Designing a minibinder against a type 1 pili tip component

The target is a type 1 pili tip component from Gammaproteobacteria, possibly a single domain of it: MTSNLIKNMLADWEQKSTNAKEQVSTSIVLNKADLIKVDALAESYQLPAADLLANLINTALREVEVQIPYVAGTRVIRTEEGDPIYEDIGRTPGYLAAKARLKSGS

The starting binder has 73 residues: GKKEKRIYNIFLEDENGDSDEAFKVLADENGKIYSIFKANLSKGVTFEYVSKSDLSEEELKQIEEKVKERVSQ

In silico complex, binder last:
């Protein structure tokens, strides 16, 4: 087993450069009162306001994904203890399909 | 009496923090898991039954933890 400190360091740099999360800049219109809250939090925690806003959006999107309602359709996909479980005809399947399409198109 | 069973959306994150693996989990108010369905994206979006033995130990542990969190809300 061979250890090479410089080789390992260079490999780590390549991975960090490759794994940097893709970010895009965009403009949004915010309620003035909401922006005041973001700026107040940024000042209180001594963090950049843009970073807090991005974190808030990411957190909210994660919660949205788990909160999309299941809507029972008519096709049974499984019976559990004698109770039918139906296909979801709510918005989750369409959301997942759109997310997958947008990821592959970037 | 029968326990109330609900279907929860559960997302597992990969190493990069992306929520790419979606599941629907049928569970009761105590967090007992009755059925797990995994999203299959190869022909549109379907949710296909998955037995607990077909999941990795890590995947099942994460699903169980997230279900417990959801039922406690």
């Amino acid at each position: 087993m061979t250890s090479n400190l410089i080789k390992n360091m260079l490999a780590d740099w390549e991975q960090k450069s490759t794994n940097a999360k893709e970010q895009v800049s965009t403009s949004i219109v915010l309620n003035k009162a909401d922006l005041i809250k973001v700026d107040a939090l940024a000042e209180s925690y001594q963090l950049p306001a843009a970073d807090l806003l991005a974190n808030l959006i990411n957190t909210a999107l994660r919660e949205v994904e788990v909160q999309i309602p299941y809507v029972a359709g008519t096709r049974v996909i499984r019976t559990e203890e004698g109770d039918p479980i139906y296909e979801d005809i709510g918005r989750t399947p369409g959301y997942l399909a759109a997310k997958a399409r947008l990821k592959s198109g970037s | 009496g029968k326990k109330e069973k609900r279907i929860y959306n559960i997302f597992l994150e990969d190493e990069n923090g992306d929520s790419d693996e979606a599941f629907k989990v049928l569970a009761d108010e105590n967090g007992k898991i009755y059925s797990i369905f995994k999203a299959n994206l190869s022909k549109g979006v379907t949710f296909e039954y998955v037995s607990k033995s077909d999941l990795s130990e890590e995947e099942l542990k994460q699903i169980e933890e997230k279900v417990k969190e959801r039922v406690s809300q």

The target's site includes helical stretches around Arg62 to Val66 and Thr92 to Lys103, strands carrying Ile77, Arg78, Glu80 and Ile85, and loops bearing Tyr70 and Asp88. The binder meets it with four strands, their loops and a helix. Nothing here has been made or tested, so structures and binding effects alike are predictions. Each trial edits the parent sequence, meaning the best design so far.

Problem: If we introduce I7Q, should we expect the binder to improve?

Solution: No, expect a steep decline. Ile7, on the binder's first strand, rests against target Tyr70. With glutamine, the complex cannot be modelled reliably, which suggests that this spot needs a nonpolar side chain. The edit is dropped.

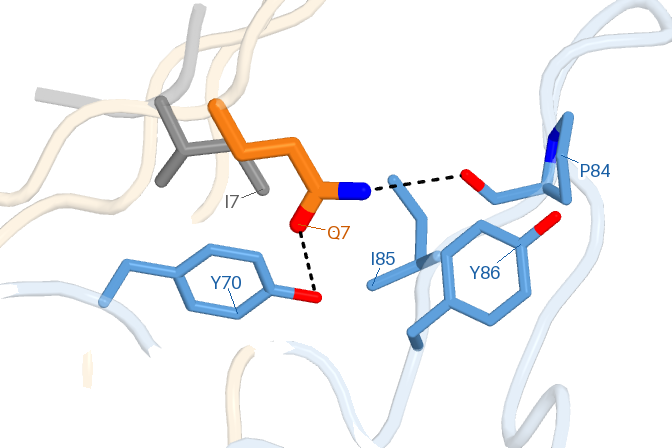
I7Q near target Tyr70 and Ile85, with the old side chain gray, the new one orange and target residues blue. Dashes in these pictures mark polar contacts in a single prediction; the text counts only contacts that most of the models share.

Problem: Do D18W and F37L together weaken the interaction?

Solution: No, it is predicted to tighten, and both enter the parent sequence. In a binder loop, Trp18 lies against target Lys103, which Asp18 only grazed. On the third strand, Leu37 keeps phenylalanine's contacts with target Ile77 and Ile85 but leaves Arg78. Either the broader loop contact or a better aliphatic fit could be responsible.

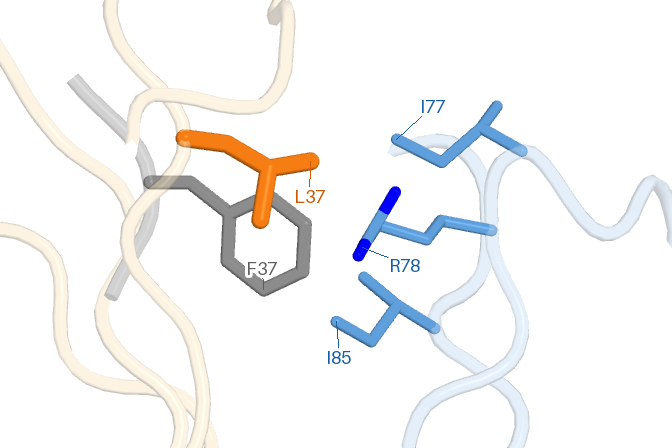
F37L beside target Ile77, Arg78 and Ile85.

Problem: How does K24D compare with the parent sequence?

Solution: It probably outperforms it, and is kept. This second-strand position still touches target Tyr70 but trades a salt bridge with target Asp88 for a nearby like charge, normally a penalty. Compensation may come from binder Asn9, which gains hydrogen bonds to Asp88 and the Tyr70 backbone while losing one to the target's Ile68 backbone.

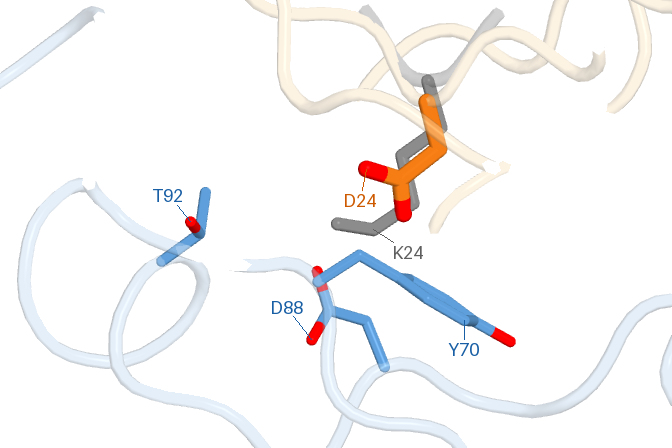
K24D beside target Tyr70, Asp88 and Thr92.

Problem: Is the Y34R variant a stronger binder than the parent sequence, or a weaker one?

Solution: Neither; it is predicted to bind equivalently. Tyr34, on the binder's third strand, hardly reaches target Glu80, whereas arginine forms a salt bridge with target Glu81. Such pairs can gain little when water competes for the charges. Tyrosine stays.

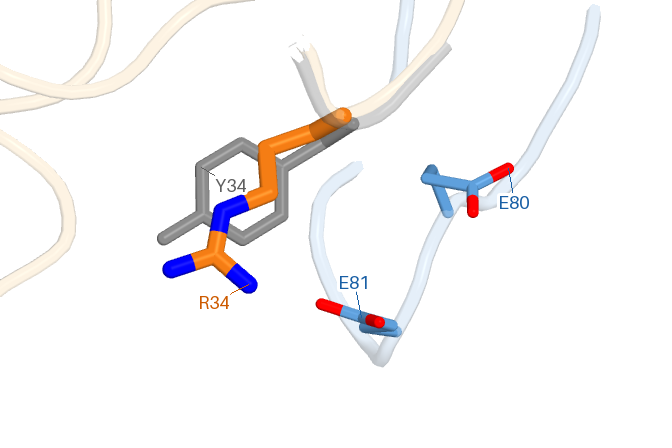
Y34R near target Glu80 and Glu81.

Problem: Does D20W push affinity up or down?

Solution: Down, by prediction, so the binder keeps Asp20. This loop residue forms a salt bridge with target Lys103. Tryptophan instead leans on target Lys99 and Lys103, apparently a poor exchange for the charge pair.

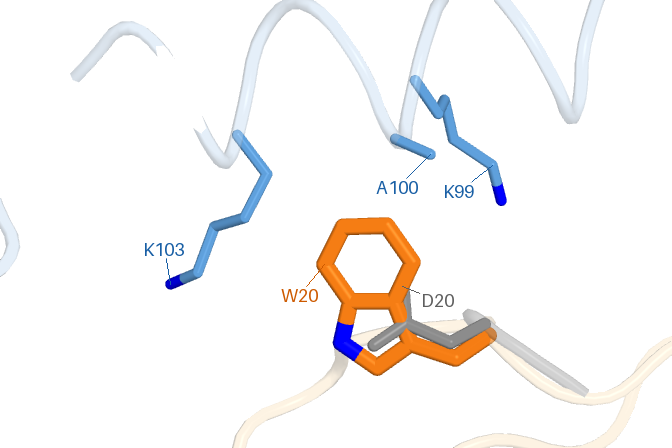
D20W near target Lys99, Ala100 and Lys103.

Problem: What do L26N and F47A do to affinity?

Solution: They lower predicted affinity and are discarded. The binder's second-strand Leu26 touches target Glu80 and Ile85, and its fourth-strand Phe47 touches target Asp88. Both replacements scarcely reach the target, and binder Asn9 loses its hold on Tyr70 and Asp88. Lost packing is a plausible cause, though neither edit is tested alone.

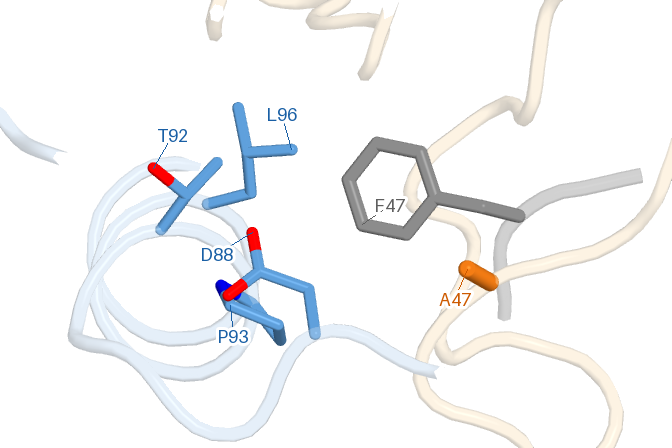
F47A near target Asp88, Thr92, Pro93 and Leu96.

Problem: Should we expect S51K to improve the binder?

Solution: No, expect no meaningful change. Neither serine nor lysine makes lasting contact with the target from this binder loop, and the parent sequence stands.

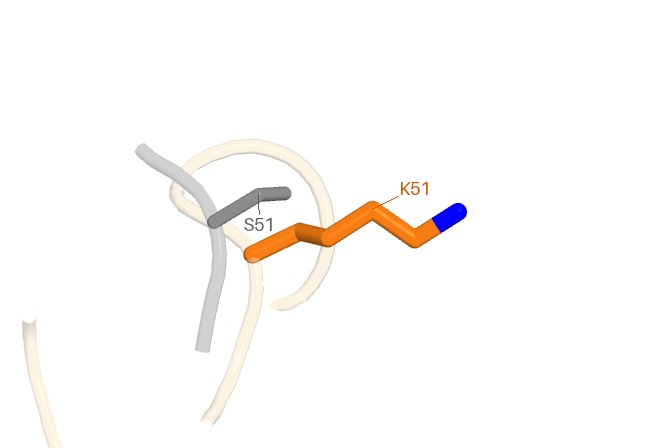
S51K, with no target residue near enough to draw.

Problem: Do Y34I and V45E weaken the interaction?

Solution: Yes, the predicted weakening is large, and neither is kept. Binder Ile34 gains contact with target Glu81. However, the binder's loop residue Val45 sits on target Pro93, Leu96 and Ala97, and glutamate abandons that nonpolar patch. The cost of burying a charge is the likelier explanation, though the pairing prevents certainty.

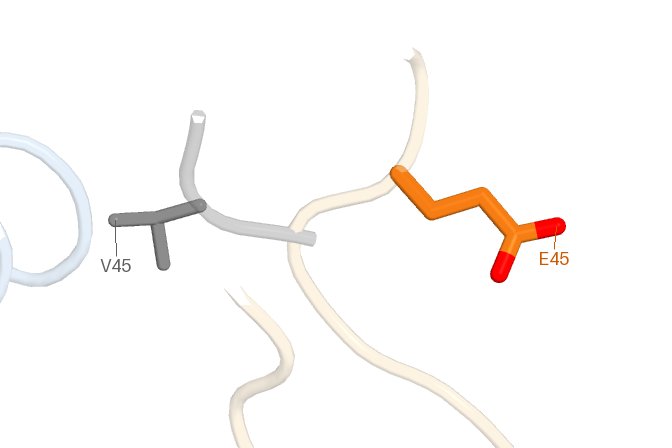
V45E, with the old binder overlaid on the new pose and no target residue near enough to draw.

Problem: How does a variant with D20S and Y49S compare with the parent sequence?

Solution: It probably underperforms by a wide margin, and is dropped. Binder Ser20 loses the salt bridge to target Lys103. On the fourth strand, Ser49 still touches target Arg78 and adds a hydrogen bond, but lacks tyrosine's broad ring. Either loss may matter.

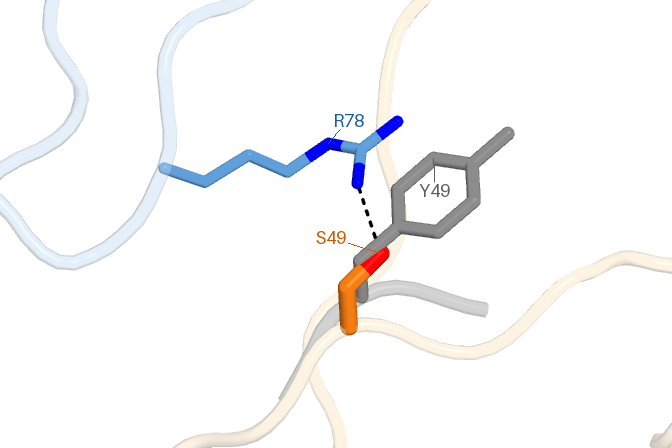
Y49S beside target Arg78.

Problem: Do S35F and R70E give a stronger binder or a weaker one?

Solution: A weaker one, as modelled, so neither stays. On the binder's third strand, Phe35 adds target Ile85 to serine's contact with target Glu80. In the binder's helix, Glu70 loses arginine's hydrogen bond to the target's Val66 backbone. Glutamate cannot donate that bond, which may contribute, as may the loss of binder Lys5's salt bridge to target Asp83.

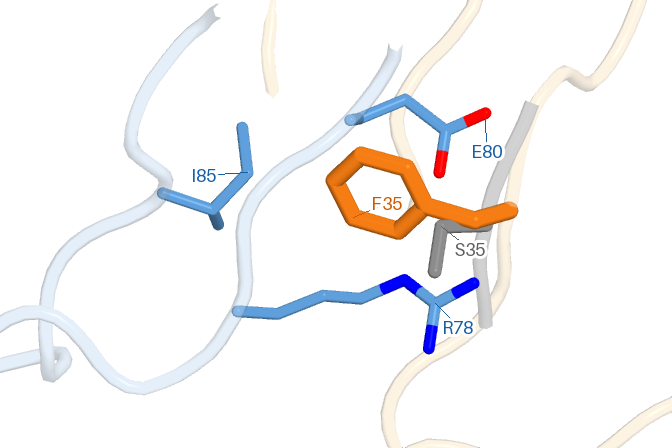
S35F near target Arg78, Glu80 and Ile85.

Problem: Do S19E and A39F move affinity up or down?

Solution: Far down, in the prediction, and both are discarded. The binder's loop residue Ser19 hydrogen-bonds to target Glu65 and Lys99. Glutamate retains only the backbone bond to Lys99 and sets a like charge against Glu65. Third-strand Phe39 presses on target Leu96, which alanine only brushed, while binder Val45 loses that contact. Repulsion and crowding could both contribute.

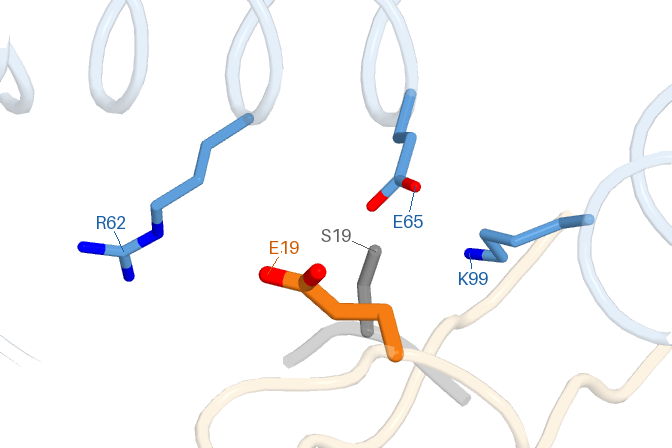
S19E near target Arg62, Glu65 and Lys99.

Problem: What does Y49F do to affinity?

Solution: It leaves predicted affinity about unchanged. Either ring lies against target Arg78, so the hydroxyl seems dispensable. The parent sequence keeps Tyr49.

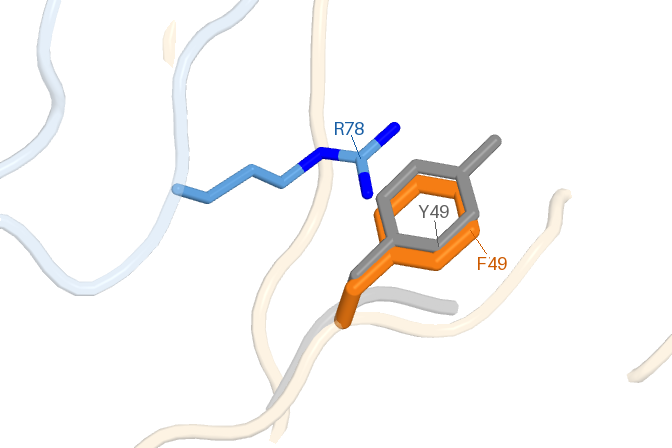
Y49F beside target Arg78.

Problem: If we introduce R70K, should we expect an improvement?

Solution: Yes, improvement is expected, and Lys70 joins the parent sequence. Lysine preserves the hydrogen bond to the target's Val66 backbone without arginine's packing there. Binder Phe11 gains contact with target Ile68, while binder Asn9 loses its hydrogen bonds to target Tyr70 and Asp88. These mixed changes do not clearly explain the gain.

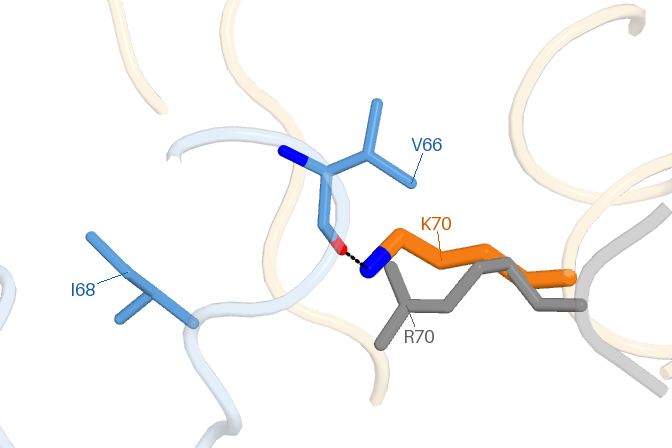
R70K near target Val66 and Ile68.

Problem: Does L37I weaken the interaction?

Solution: Yes, it is predicted to, so leucine stays. Binder Leu37 spans target Ile77 and Ile85, whereas isoleucine reaches only Ile77. The two side chains are the same size but branch differently, so shape appears to matter here.

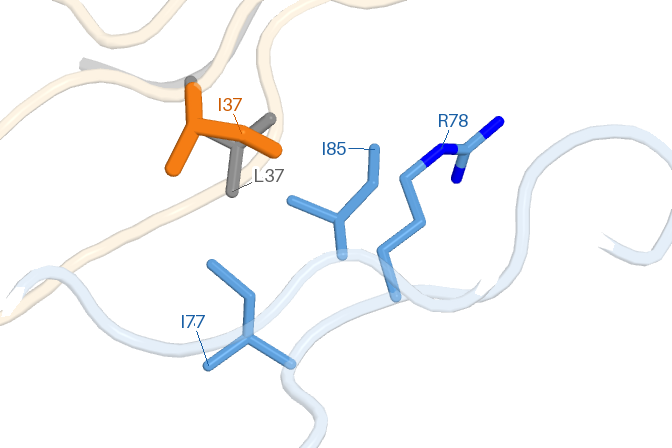
L37I beside target Ile77, Arg78 and Ile85.

Problem: How do W18F and Y49G fare against the parent sequence?

Solution: They probably underperform it, and are dropped. Binder Phe18 touches target Lys103 as tryptophan does, but Gly49 all but loses tyrosine's contact with target Arg78. That fits a need for a ring at position 49, although the smaller ring at 18 could share the cost.

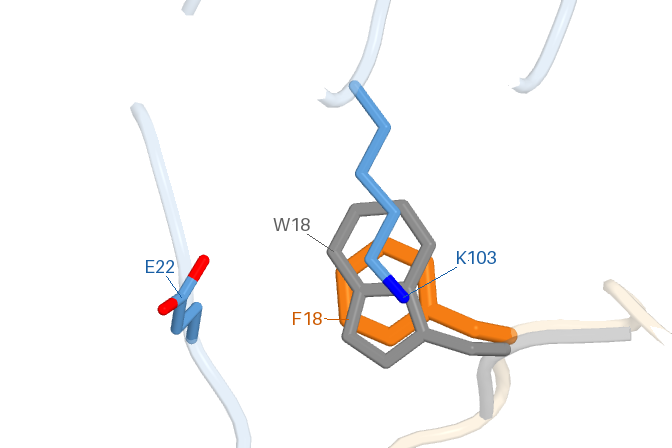
W18F near target Glu22 and Lys103.

Problem: Is the variant with D24Q and L37F stronger or weaker than the parent sequence?

Solution: Much weaker, by prediction, and it is set aside. Binder Gln24 replaces the like-charge approach to target Asp88 with a hydrogen bond. Binder Phe37, however, leaves target Ile77 and Ile85 for Arg78, and binder Phe11 and Val45 also lose contacts. Disturbed packing may outweigh the new bond, with either edit as its source.

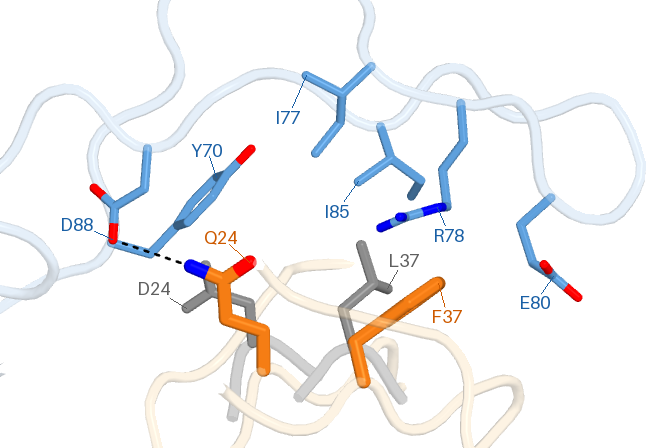
D24Q and L37F among target Tyr70, Ile77, Arg78, Ile85 and Asp88.

Problem: Does L26M push affinity up or down?

Solution: Neither direction, the prediction suggests. Binder Leu26 touches target Glu80, and methionine also reaches target Asp83 and Ile85. The added contacts bring no evident benefit, so leucine remains.

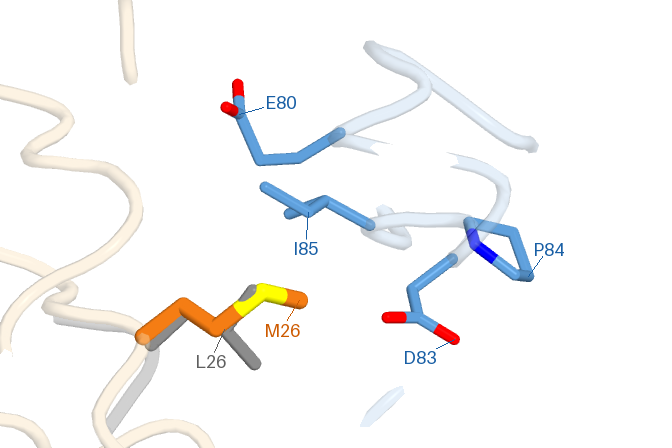
L26M near target Glu80, Asp83 and Ile85.

Problem: What does N9W do to affinity?

Solution: It sharply lowers computed affinity and is rejected. The binder's first-strand Asn9 nestles against target Tyr70 and Thr92, hydrogen-bonding to the latter. Tryptophan bonds to target Asp88 and touches Thr92 and Leu96, but the whole binder shifts, and its Phe11 and Ser19 lose contacts. The ring is probably too bulky for this space.

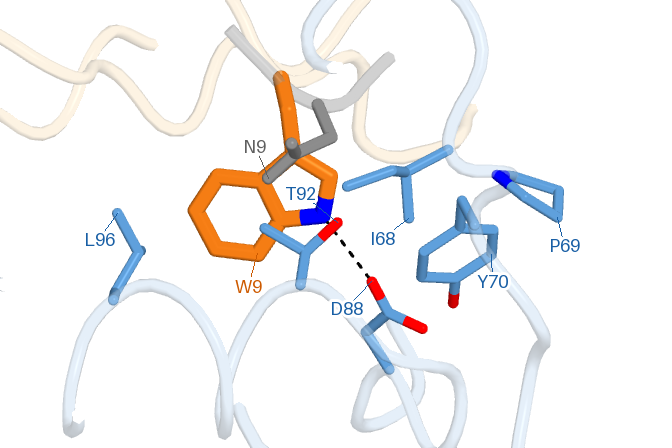
N9W among target Tyr70, Asp88, Thr92 and Leu96.

Problem: Should we expect L26K to improve the binder?

Solution: No, expect little change. Lysine only skims target Glu80, where leucine rests, and binder Lys5 loses its salt bridge to target Asp83, while binder Ser35 gains a hydrogen bond to Glu80. Position 26 seems tolerant of long side chains. The parent sequence stands.

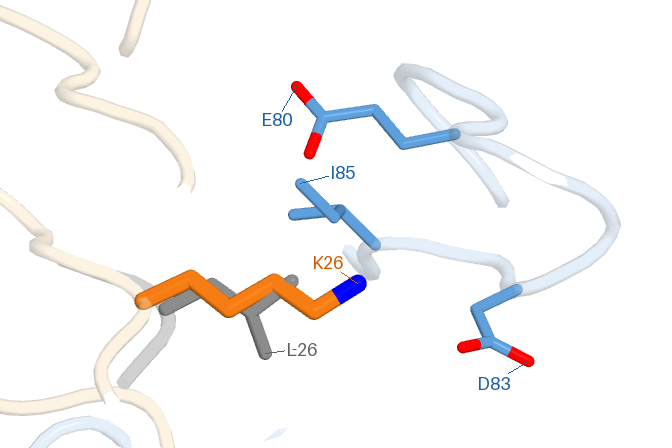
L26K near target Glu80, Asp83 and Ile85.

The best design overall carries D18W, K24D, F37L and R70K. It has a confidently modelled interface and is predicted to be far better than the start. Its sequence is: GKKEKRIYNIFLEDENGWSDEAFDVLADENGKIYSILKANLSKGVTFEYVSKSDLSEEELKQIEEKVKEKVSQ

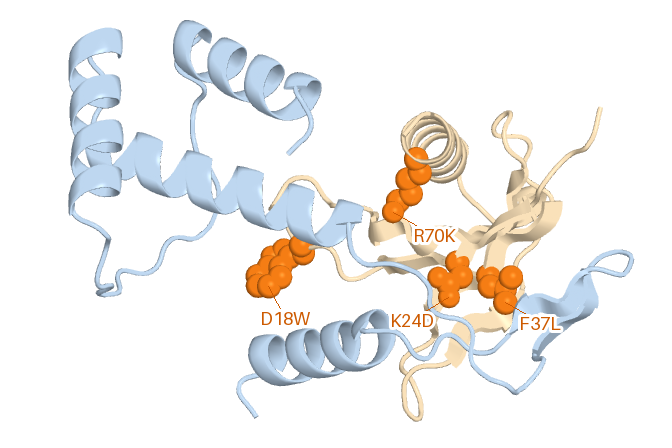
The final complex, with the target pale blue, the binder pale orange and side chains that differ from the start as orange spheres.

The predictions favor well-fitted nonpolar side chains on this target's hydrophobic patches: binder Ile7 against target Tyr70 and Ile85, binder Leu37 across target Ile77 and Ile85, and probably binder Val45 on target Pro93, Leu96 and Ala97. Binder Phe11, never edited, also lies against target Ile68, Tyr95 and Leu96. Paired edits hint that rings are useful at binder positions 18, 47 and 49, facing target Lys103, Asp88 and Arg78 respectively.

Among the binder's polar residues, the predictions favor a compact Asn9, an acidic Asp20 to meet target Lys103, aspartate over lysine at 24, lysine at 70 to bond with the target's Val66 backbone, and probably a small hydrogen-bonding Ser19. Single edits at binder positions 26, 34 and 51 make little predicted difference. The changes to avoid are a polar residue at 7, bulk at 9, isoleucine at 37, loss of the acid at 20 and, on the less certain evidence of paired edits, glutamate at 19, 45 or 70.